Scientist: The target is a bacterial SnoaL-like domain-containing protein: MIEREQIIESYFESWINKNNVILRKIFDPDIIYSECYGPEYHGLHAIESWFEDWNKRGTVFVWSIKQFIHQGNLTAVEWYFKCEYEAEVGEFDGVSLIEFNNDNLIVNLKEFQSKIPHYYPYK

The starting design is a 90-residue minibinder: SEEDKIKAAKKEIFKKLLNVIGAAFDKEKAKFEAAGDESPEAVEKLKAAVASLRNAYIAVNRTFAEDPLFEFEPEDLKGSKEVREKLNSV

In silico complex, binder last:
């Protein structure tokens, strides 16, 4: 589990540093990546293209891990995300459900977001 | 209020830091162009200088994104985008 956590930490840091070197080391070639904005990327090649293109139009400021939950080959990671994209802020809480194969390559990743700031309608 | 003064000062600091990075980029690019040396060594020196400025850019935006007394407004985001576009041109 510590190795899988380090893989996820390195992945988040790759977006912070705009450095794509780790991507080919952590994703299975046939990875399916469901982004919380709606796009779904099929294969490492698509993820690499998305990474390059997105980083031309935006900057990830923060991608902070809150906790990990592990069960078998699945890891859920709760996080906070903040970016600039085309001169607009993107900011939300989220969870990724990440499936690893037996070689510790990511074979499936699904992102889910929660709107912030949170408010208290019944306080 | 003192809090309002601190917030305004942070806005000015953010703008100044971005301007410094942008000006440093302009200076490095102008120096490269004026030298007329397009050797692989000269190109790699320019790319290394720009990489250092990109790291500074990342650090500045992250620092202010995590600051509870700073909130990005449209002008701040436009400034950040403009510097990003300069750095990406190399």
């Amino acid at each position: 589990m510590i190795e899988r956590e380090q893989i996820i930490e390195s992945y988040f840091e790759s977006w912070i540093n705009k450095n794509n070197v780790i991507l080919r080391k952590i994703f299975d070639p046939d990875i399916i990546y469901s982004e919380c904005y709606g796009p779904e990327y099929h294969g490492l090649h698509a993820i690499e293209s998305w990474f390059e293109d997105w980083n031309k139009r935006g900057t990830v400021f923060v991608w902070s891990i809150k906790q990990f939950i592990h069960q078998g080959n699945l890891t859920a990671v709760e996080w906070y995300f903040k970016c600039e994209y085309e001169a607009e802020v993107g900011e939300f809480d989220g969870v990724s459900l990440i499936e690893f194969n037996n070689d510790n390559l990511i074979v499936n990743l699904k992102e889910f977001q929660s709107k912030i700031p949170h408010y208290y309608p019944y306080k | 209020s003192e809090e309002d003064k601190i917030k305004a000062a942070k806005k000015e600091i953010f703008k100044k830091l971005l301007n410094v990075i942008g000006a440093a980029f302009d200076k490095e690019k102008a120096k490269f162009e004026a030298a007329g040396d397009e050797s692989p060594e000269a190109v790699e020196k320019l790319k290394a200088a720009v990489a250092s400025l990109r790291n500074a850019y990342i650090a500045v935006n992250r620092t202010f994104a995590e600051d509870p007394l700073f909130e990005f407004e449209p002008e701040d985001l436009k400034g950040s985008k403009e510097v990003r576009e300069k750095l990406n041109s190399v």

How does it sit?

Colleague: The structures and binding effects, however plausible, are computed rather than measured. On binder helix 2, Tyr57 hydrogen-bonds to target Thr59, while Ile58, Asn61, Arg62, Ala65 and Glu66 cover target Ile16, Asn17, Phe61 and Val62. Loop residue Phe72 also meets target Phe61. On helix 3, Leu77, Lys81 and Arg84 reach the target's 84–89 stretch, and Arg84 also hydrogen-bonds to the backbone of target Lys56 and Arg57.

Scientist: Binder Asn61, Arg62 and Glu66 touch target Phe61, Ile16 and Val62, respectively. Do tyrosine, lysine and asparagine in their places make association less stable?

Colleague: Yes, far less stable in the prediction, with no reliable placement. Tyrosine may crowd target Phe61, though any of the mutations could contribute.

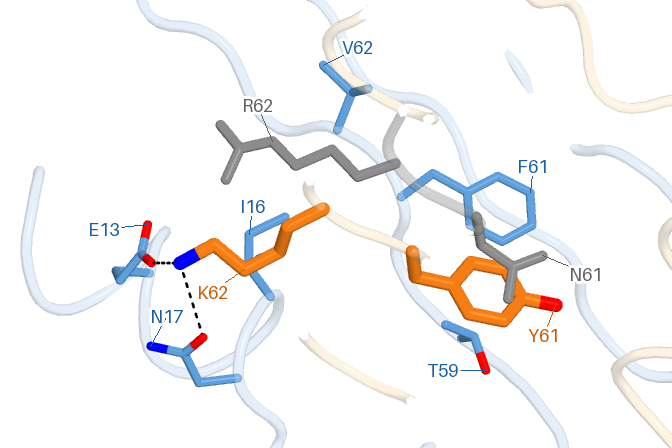
Lysine in place of Arg62 and tyrosine in place of Asn61, with old side chains gray, new ones orange, and target residues including Ile16 and Phe61 blue. Only one of the repeated predictions is pictured each time, with dashes for its possible hydrogen bonds; some don't hold up in repeat predictions, and the text doesn't count them.

Scientist: Binder Ala65 and Phe72 flank target Phe61, and Phe72 also touches target Lys82. What do arginine in place of Ala65 and lysine in place of Phe72 do to affinity?

Colleague: They greatly reduce predicted affinity and leave the docking uncertain. Added positive charge may repel target Lys82.

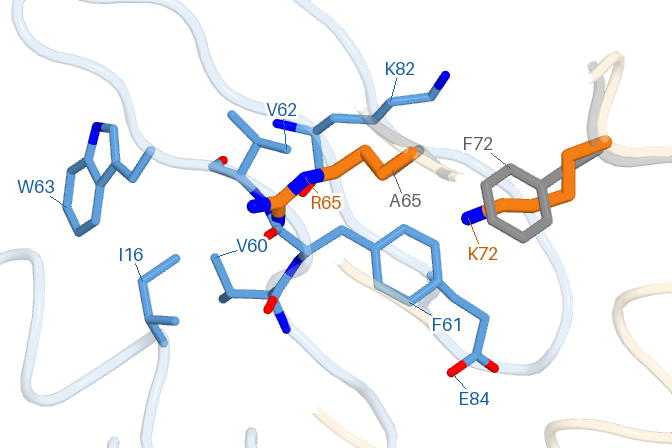
Arginine in place of Ala65 and lysine in place of Phe72, overlaid on the earlier pose with target Phe61 and Lys82.

Scientist: Binder Ser80 grazes target Phe61, while Phe32 and Leu87 make no lasting contact. True or false: isoleucine in place of Ser80, tyrosine in place of Phe32 and phenylalanine in place of Leu87 would favor binding.

Colleague: True, as predicted, and this becomes the running best. Ile80 rests against target Phe61 and Glu84, plausibly burying more nonpolar surface, though its effect isn't isolated. Arg54 reaches target Lys18 and Asn88 hydrogen-bonds to target Lys56's backbone, while Tyr57 leaves target Thr59.

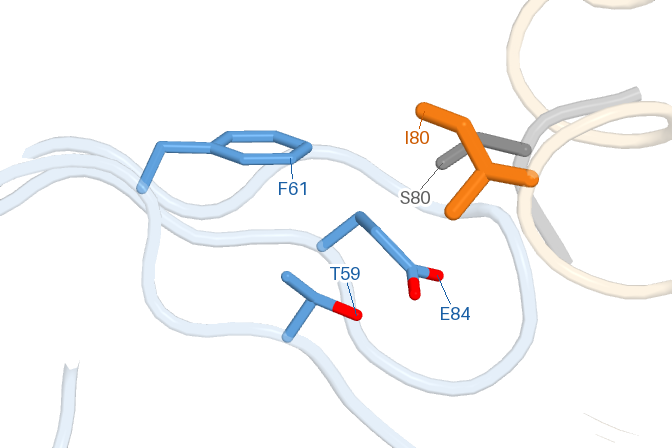
Isoleucine in place of Ser80, with target Thr59, Phe61 and Glu84.

Scientist: Binder Arg62 now salt-bridges target Glu13, and Leu77 touches target Glu84, Ala87 and Val89. Do lysine in place of Arg62 and phenylalanine in place of Leu77 destabilize association?

Colleague: Yes, modelled association is less stable. Phe77 adds contact with target Phe61, but the salt bridge disappears and Ile80 loses target Glu84. The ring may disturb neighboring packing.

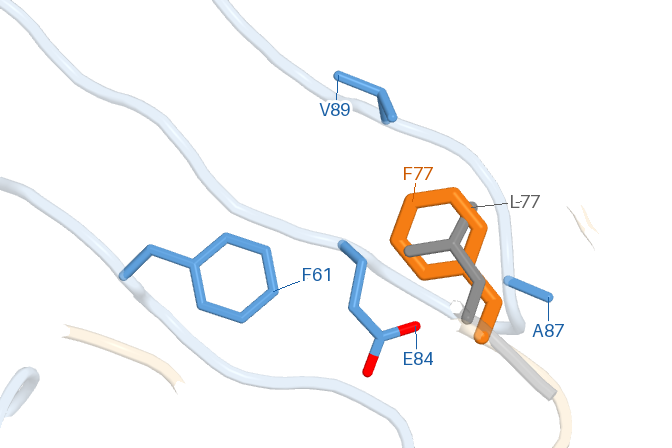
Phenylalanine in place of Leu77, with target Phe61, Glu84, Ala87 and Val89.

Scientist: Binder Arg84 grips the target backbone and salt-bridges target Glu84, which Leu77 also touches. What do aspartate in place of Arg84 and asparagine in place of Leu77 do to affinity?

Colleague: Predicted affinity drops sharply, and no dependable arrangement emerges. Aspartate probably repels target Glu84, while asparagine sacrifices nonpolar packing.

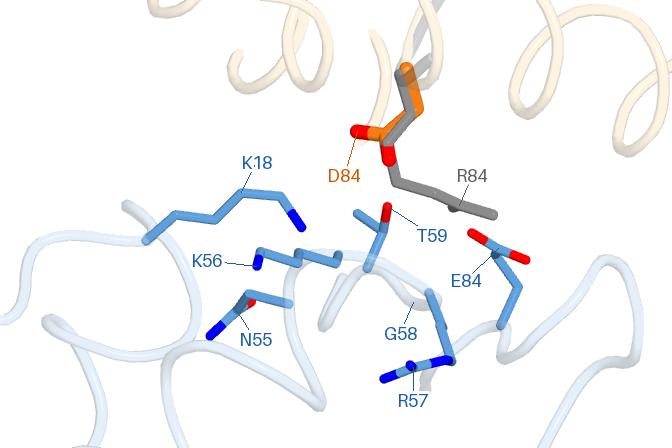
Aspartate in place of Arg84, overlaid on the earlier pose with target Lys56, Arg57 and Glu84.

Scientist: Binder Lys15, on helix 1, has no regular target partner, while Arg62 meets target Glu13 and Ile16. True or false: arginine in place of Lys15 with lysine in place of Arg62 would favor binding.

Colleague: False; predicted binding is about the same, so neither is kept. Lys62 only brushes target Ile16 and Phe61. The salt bridge therefore seems dispensable, which points to Phe77 as the trouble when it accompanies Lys62.

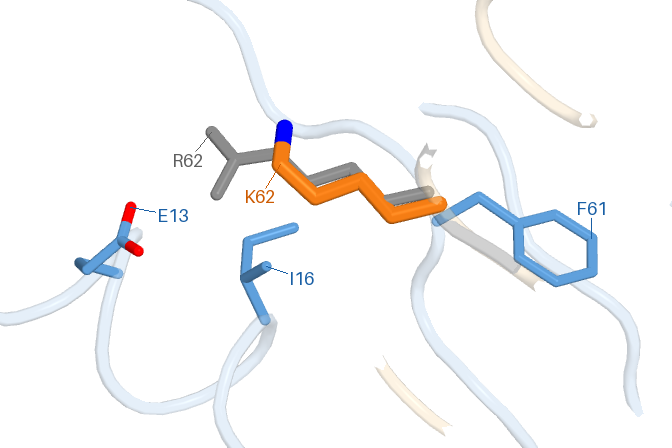
Lysine in place of Arg62, with target Glu13, Ile16 and Phe61.

Scientist: Binder Arg62 and Arg84 pair with target Glu13 and Glu84. Do alanine in place of Arg62 and leucine in place of Arg84 make association less stable?

Colleague: Yes, much less stable by prediction, with the binder's position unresolved. Leucine cannot supply Arg84's salt bridge or side-chain hydrogen bonds, probably the greater loss.

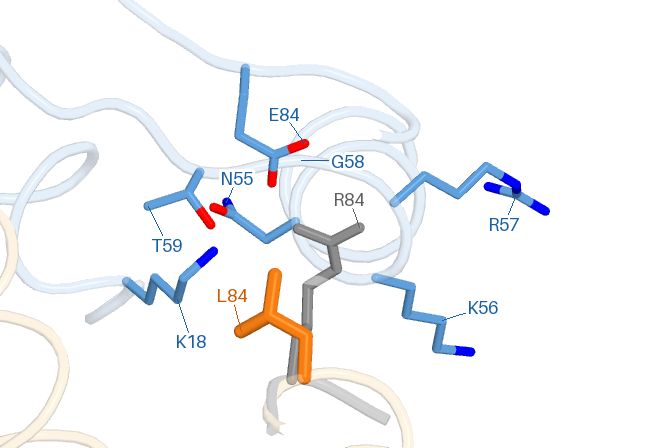
Leucine in place of Arg84, overlaid on the earlier pose with target Lys56, Arg57 and Glu84.

Scientist: Binder Ala65 touches target Phe61, Leu77 covers target Ala87 and Val89, and Glu85 skims target Lys56. What do isoleucine, alanine and leucine in their respective places do to affinity?

Colleague: They reduce computed affinity greatly. There is no trustworthy complex to inspect, but alanine may leave a gap, and branched isoleucine may fit poorly.

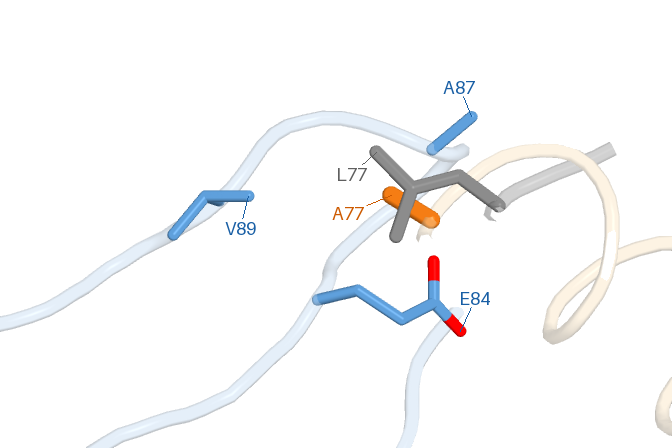
Alanine in place of Leu77, with target Glu84, Ala87 and Val89.

Scientist: Binder Asn61 lies against target Phe61, while loop residue Glu38 lacks a steady contact. True or false: alanine in place of Asn61 with aspartate in place of Glu38 would favor binding.

Colleague: True in the prediction, and both join the running best. Ala61 still touches the ring, and Tyr57 regains its hydrogen bond to target Thr59. Small, helix-favoring alanine may let helix 2 settle better, though Asp38 could contribute.

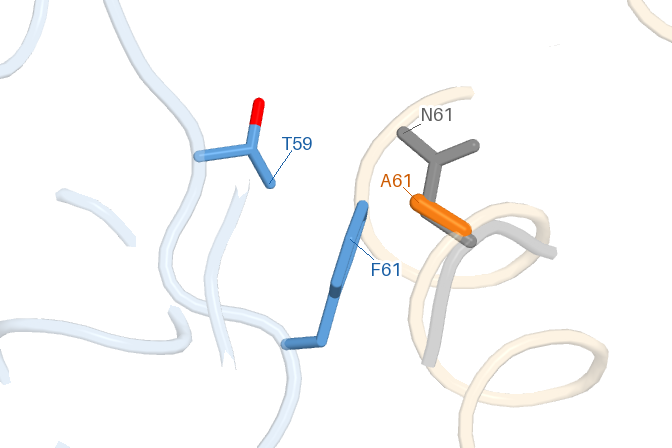
Alanine in place of Asn61, with target Thr59 and Phe61.

Scientist: Binder Tyr57 holds target Thr59, Leu77 meets target Val89, and Ala9 has no stable partner. Do arginine, phenylalanine and glutamine in their respective places destabilize association?

Colleague: Yes, predicted stability falls steeply, and the docking is doubtful. Losing tyrosine's contacts may compound a poor fit at 77.

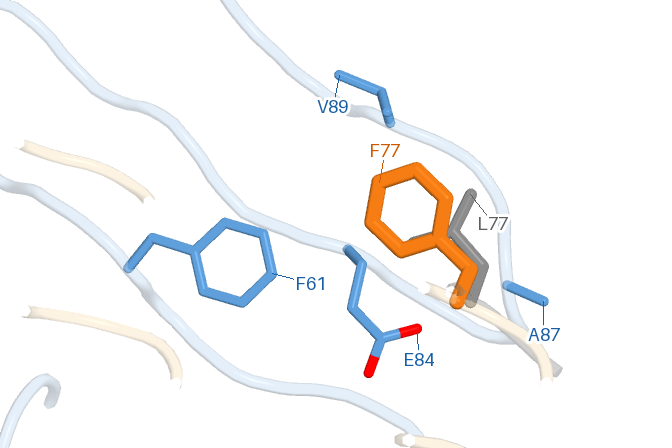
Phenylalanine in place of Leu77, with target Phe61, Glu84, Ala87 and Val89.

Scientist: Binder Ala65 and Phe72 both touch target Phe61. What do methionine in place of Ala65 and aspartate in place of Phe72 do to affinity?

Colleague: They leave predicted affinity about level and aren't kept. Met65 touches target Phe61 and makes a backbone hydrogen bond to target Lys82, which Asp72 salt-bridges. These gains may offset the lost aromatic packing.

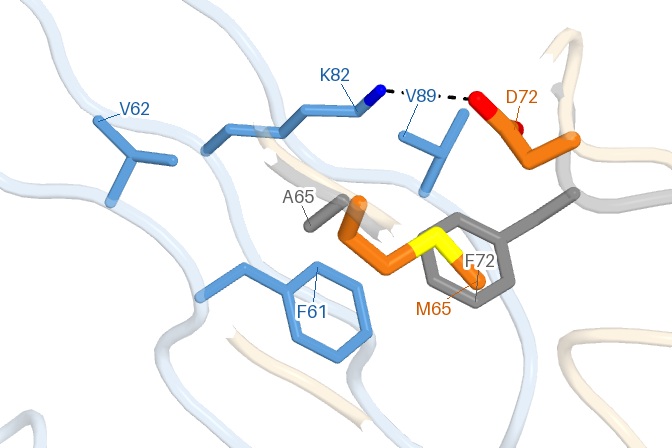
Methionine in place of Ala65 and aspartate in place of Phe72, with target Phe61 and Lys82.

Scientist: Binder Lys81 now only grazes target Ala87, while Arg84 holds target Lys56, Arg57 and Glu84. True or false: methionine in place of Lys81 with threonine in place of Arg84 would favor binding.

Colleague: False; they are expected to disfavor it. Met81 makes only glancing contact, and Thr84 makes none that persists, presumably being too short.

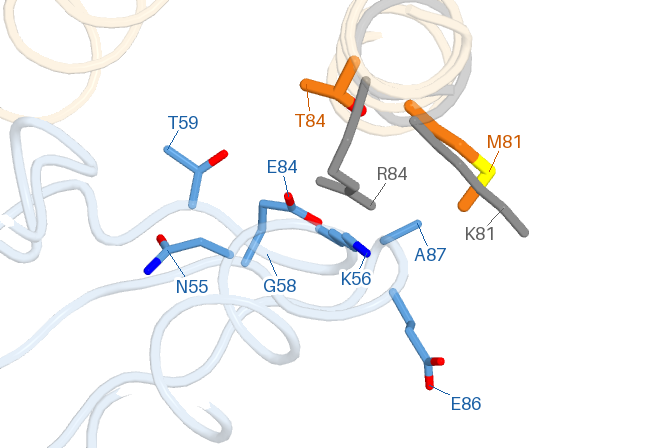
Threonine in place of Arg84 and methionine in place of Lys81, with target Lys56, Glu84, Glu86 and Ala87.

Scientist: Binder Ile58 meets target Asn17 and Lys18, Glu66 brushes target Val62, and Ile80 covers target Phe61 and Glu84. Do threonine, valine and glutamate in their respective places make association less stable?

Colleague: Yes, far less stable as modelled, without a credible placement. Glutamate at 80 could repel target Glu84, and threonine offers less nonpolar surface at 58.

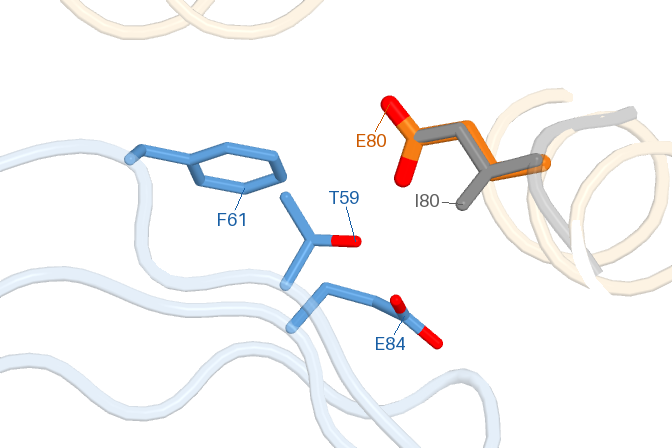
Glutamate in place of Ile80, with target Thr59, Phe61 and Glu84.

Scientist: Binder Ile80 and Arg84 both contact target Glu84. What do alanine in place of Ile80 and tyrosine in place of Arg84 do to affinity?

Colleague: They cut predicted affinity severely. Tyr84 hydrogen-bonds to target Glu84 and target Arg57's backbone, but Ala80 loses steady contact. Neutral hydrogen bonds apparently cannot replace both the charge pairing and the packing.

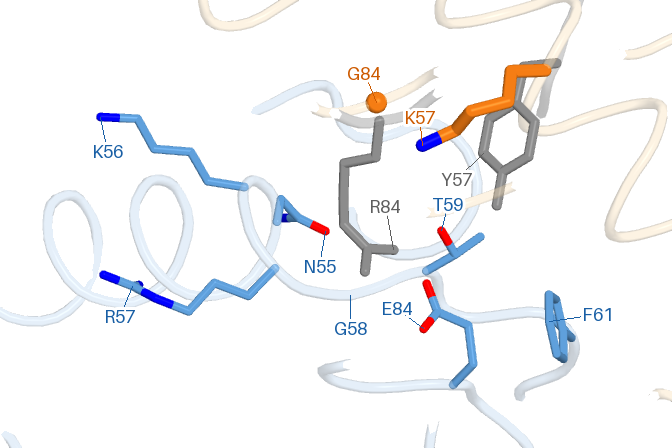
Glycine in place of Arg84 and lysine in place of Tyr57, with target Arg57, Thr59 and Glu84.

Scientist: That alanine and tyrosine variant actually follows another made from the same running best. Binder Tyr57 hydrogen-bonds to target Thr59, and Arg84 pairs with target Glu84. True or false: lysine in place of Tyr57 with glycine in place of Arg84 would favor binding.

Colleague: False; predicted binding is far weaker, and the binder has no clear seat. Glycine removes arginine's reach and may loosen helix 3, while lysine lacks tyrosine's ring.

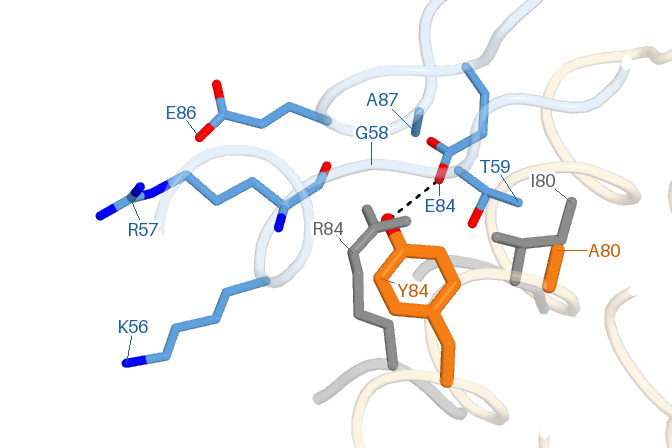
Tyrosine in place of Arg84 and alanine in place of Ile80, with target Arg57, Gly58 and Glu84.

Scientist: Binder Ile80 touches target Phe61 and Glu84, and Asn88 hydrogen-bonds to target Lys56's backbone. Do threonine in place of Ile80 and aspartate in place of Asn88 destabilize association?

Colleague: Yes, computed stability is far lower. Thr80 trades packing for a hydrogen bond to target Glu84. Asp88 scarcely reaches target Lys56, and Arg84 loses it. Aspartate's inability to donate a hydrogen bond may add to the cost of lost packing.

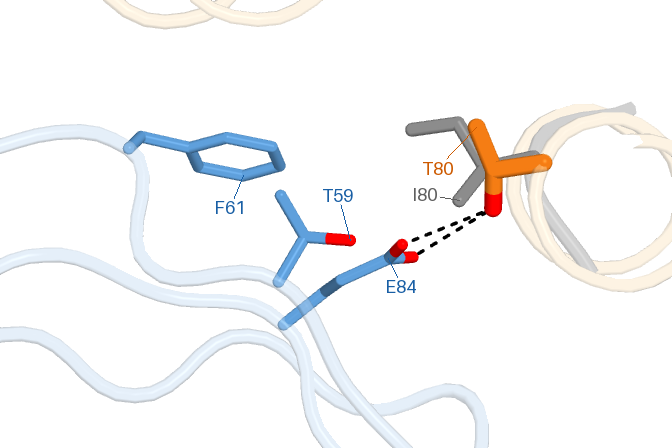
Threonine in place of Ile80, with target Thr59, Phe61 and Glu84.

Scientist: Binder Glu66 skims target Val62, while Glu33 on helix 1 makes no lasting contact. What do lysine in place of Glu66 and aspartate in place of Glu33 do to affinity?

Colleague: They raise predicted affinity and join the running best. Lys66 lies against target Val62, perhaps using its longer hydrocarbon stem. Arg62 exchanges target Glu13 for packing and a backbone hydrogen bond at target Phe61, while Arg84 loses its bond to target Lys56. Neither mutation is isolated.

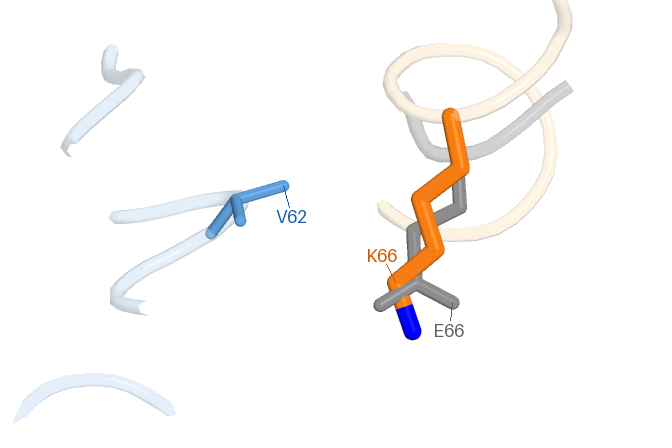
Lysine in place of Glu66, with target Val62.

Scientist: Binder Tyr57 holds target Thr59, and Arg84 holds target Arg57 and Glu84. True or false: glutamate in place of Tyr57 with valine in place of Arg84 would favor binding.

Colleague: False; they are predicted to disfavor it strongly. Neither new residue keeps a contact, the binder shifts, and Arg62 leaves target Phe61. The original pair probably anchors both helices.

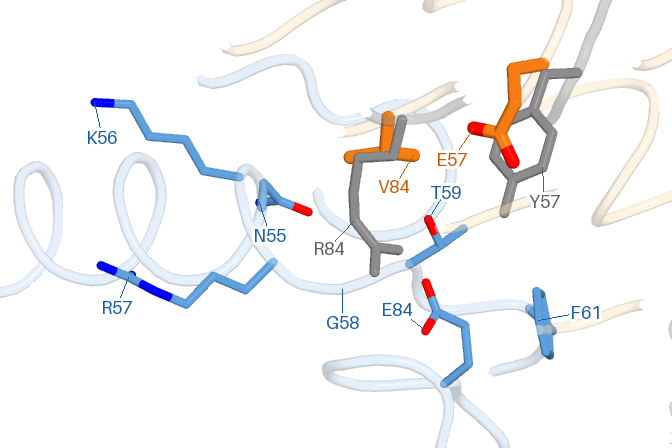
Valine in place of Arg84 and glutamate in place of Tyr57, with target Arg57, Thr59 and Glu84.

Scientist: Which design is best overall?

Colleague: The one carrying Tyr32, Asp33, Asp38, Ala61, Lys66, Ile80 and Phe87, predicted to bind far better than the start: SEEDKIKAAKKEIFKKLLNVIGAAFDKEKAKYDAAGDDSPEAVEKLKAAVASLRNAYIAVARTFAKDPLFEFEPEDLKGIKEVREKFNSV

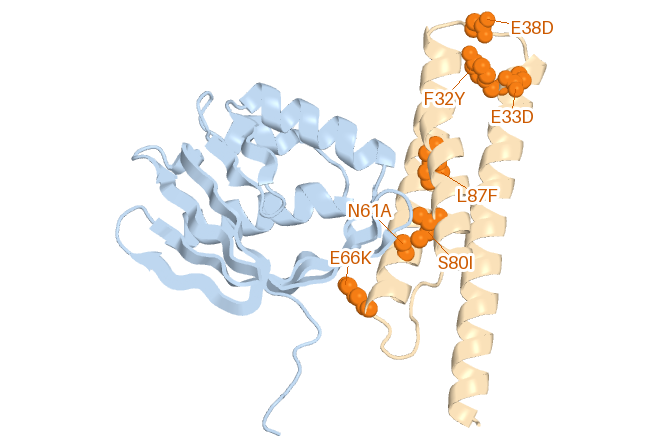
The whole final complex, target pale blue and binder pale orange, with side chains that differ from the start as orange spheres.

Scientist: What does this target want from a binder?

Colleague: On helix 3, the predictions favor arginine at 84, reaching target Glu84 and target Arg57's backbone. They also favor aliphatic Leu77 and Ile80 for packing, and a hydrogen-bond donor at 88 for target Lys56. On helix 2, they favor tyrosine at 57 against target Thr59, a small residue at 61 against target Phe61, and lysine at 66 against target Val62. Position 62 tolerates lysine, and 65 and 72 accept methionine and aspartate together.

Because the mutations come in groups, these preferences are inferences. The predictions argue against replacing Arg84 or Tyr57, putting aromatic rings at 61 or 77, using small or polar residues at 77 or 80, and placing positive charges at both 65 and 72, near target Lys82.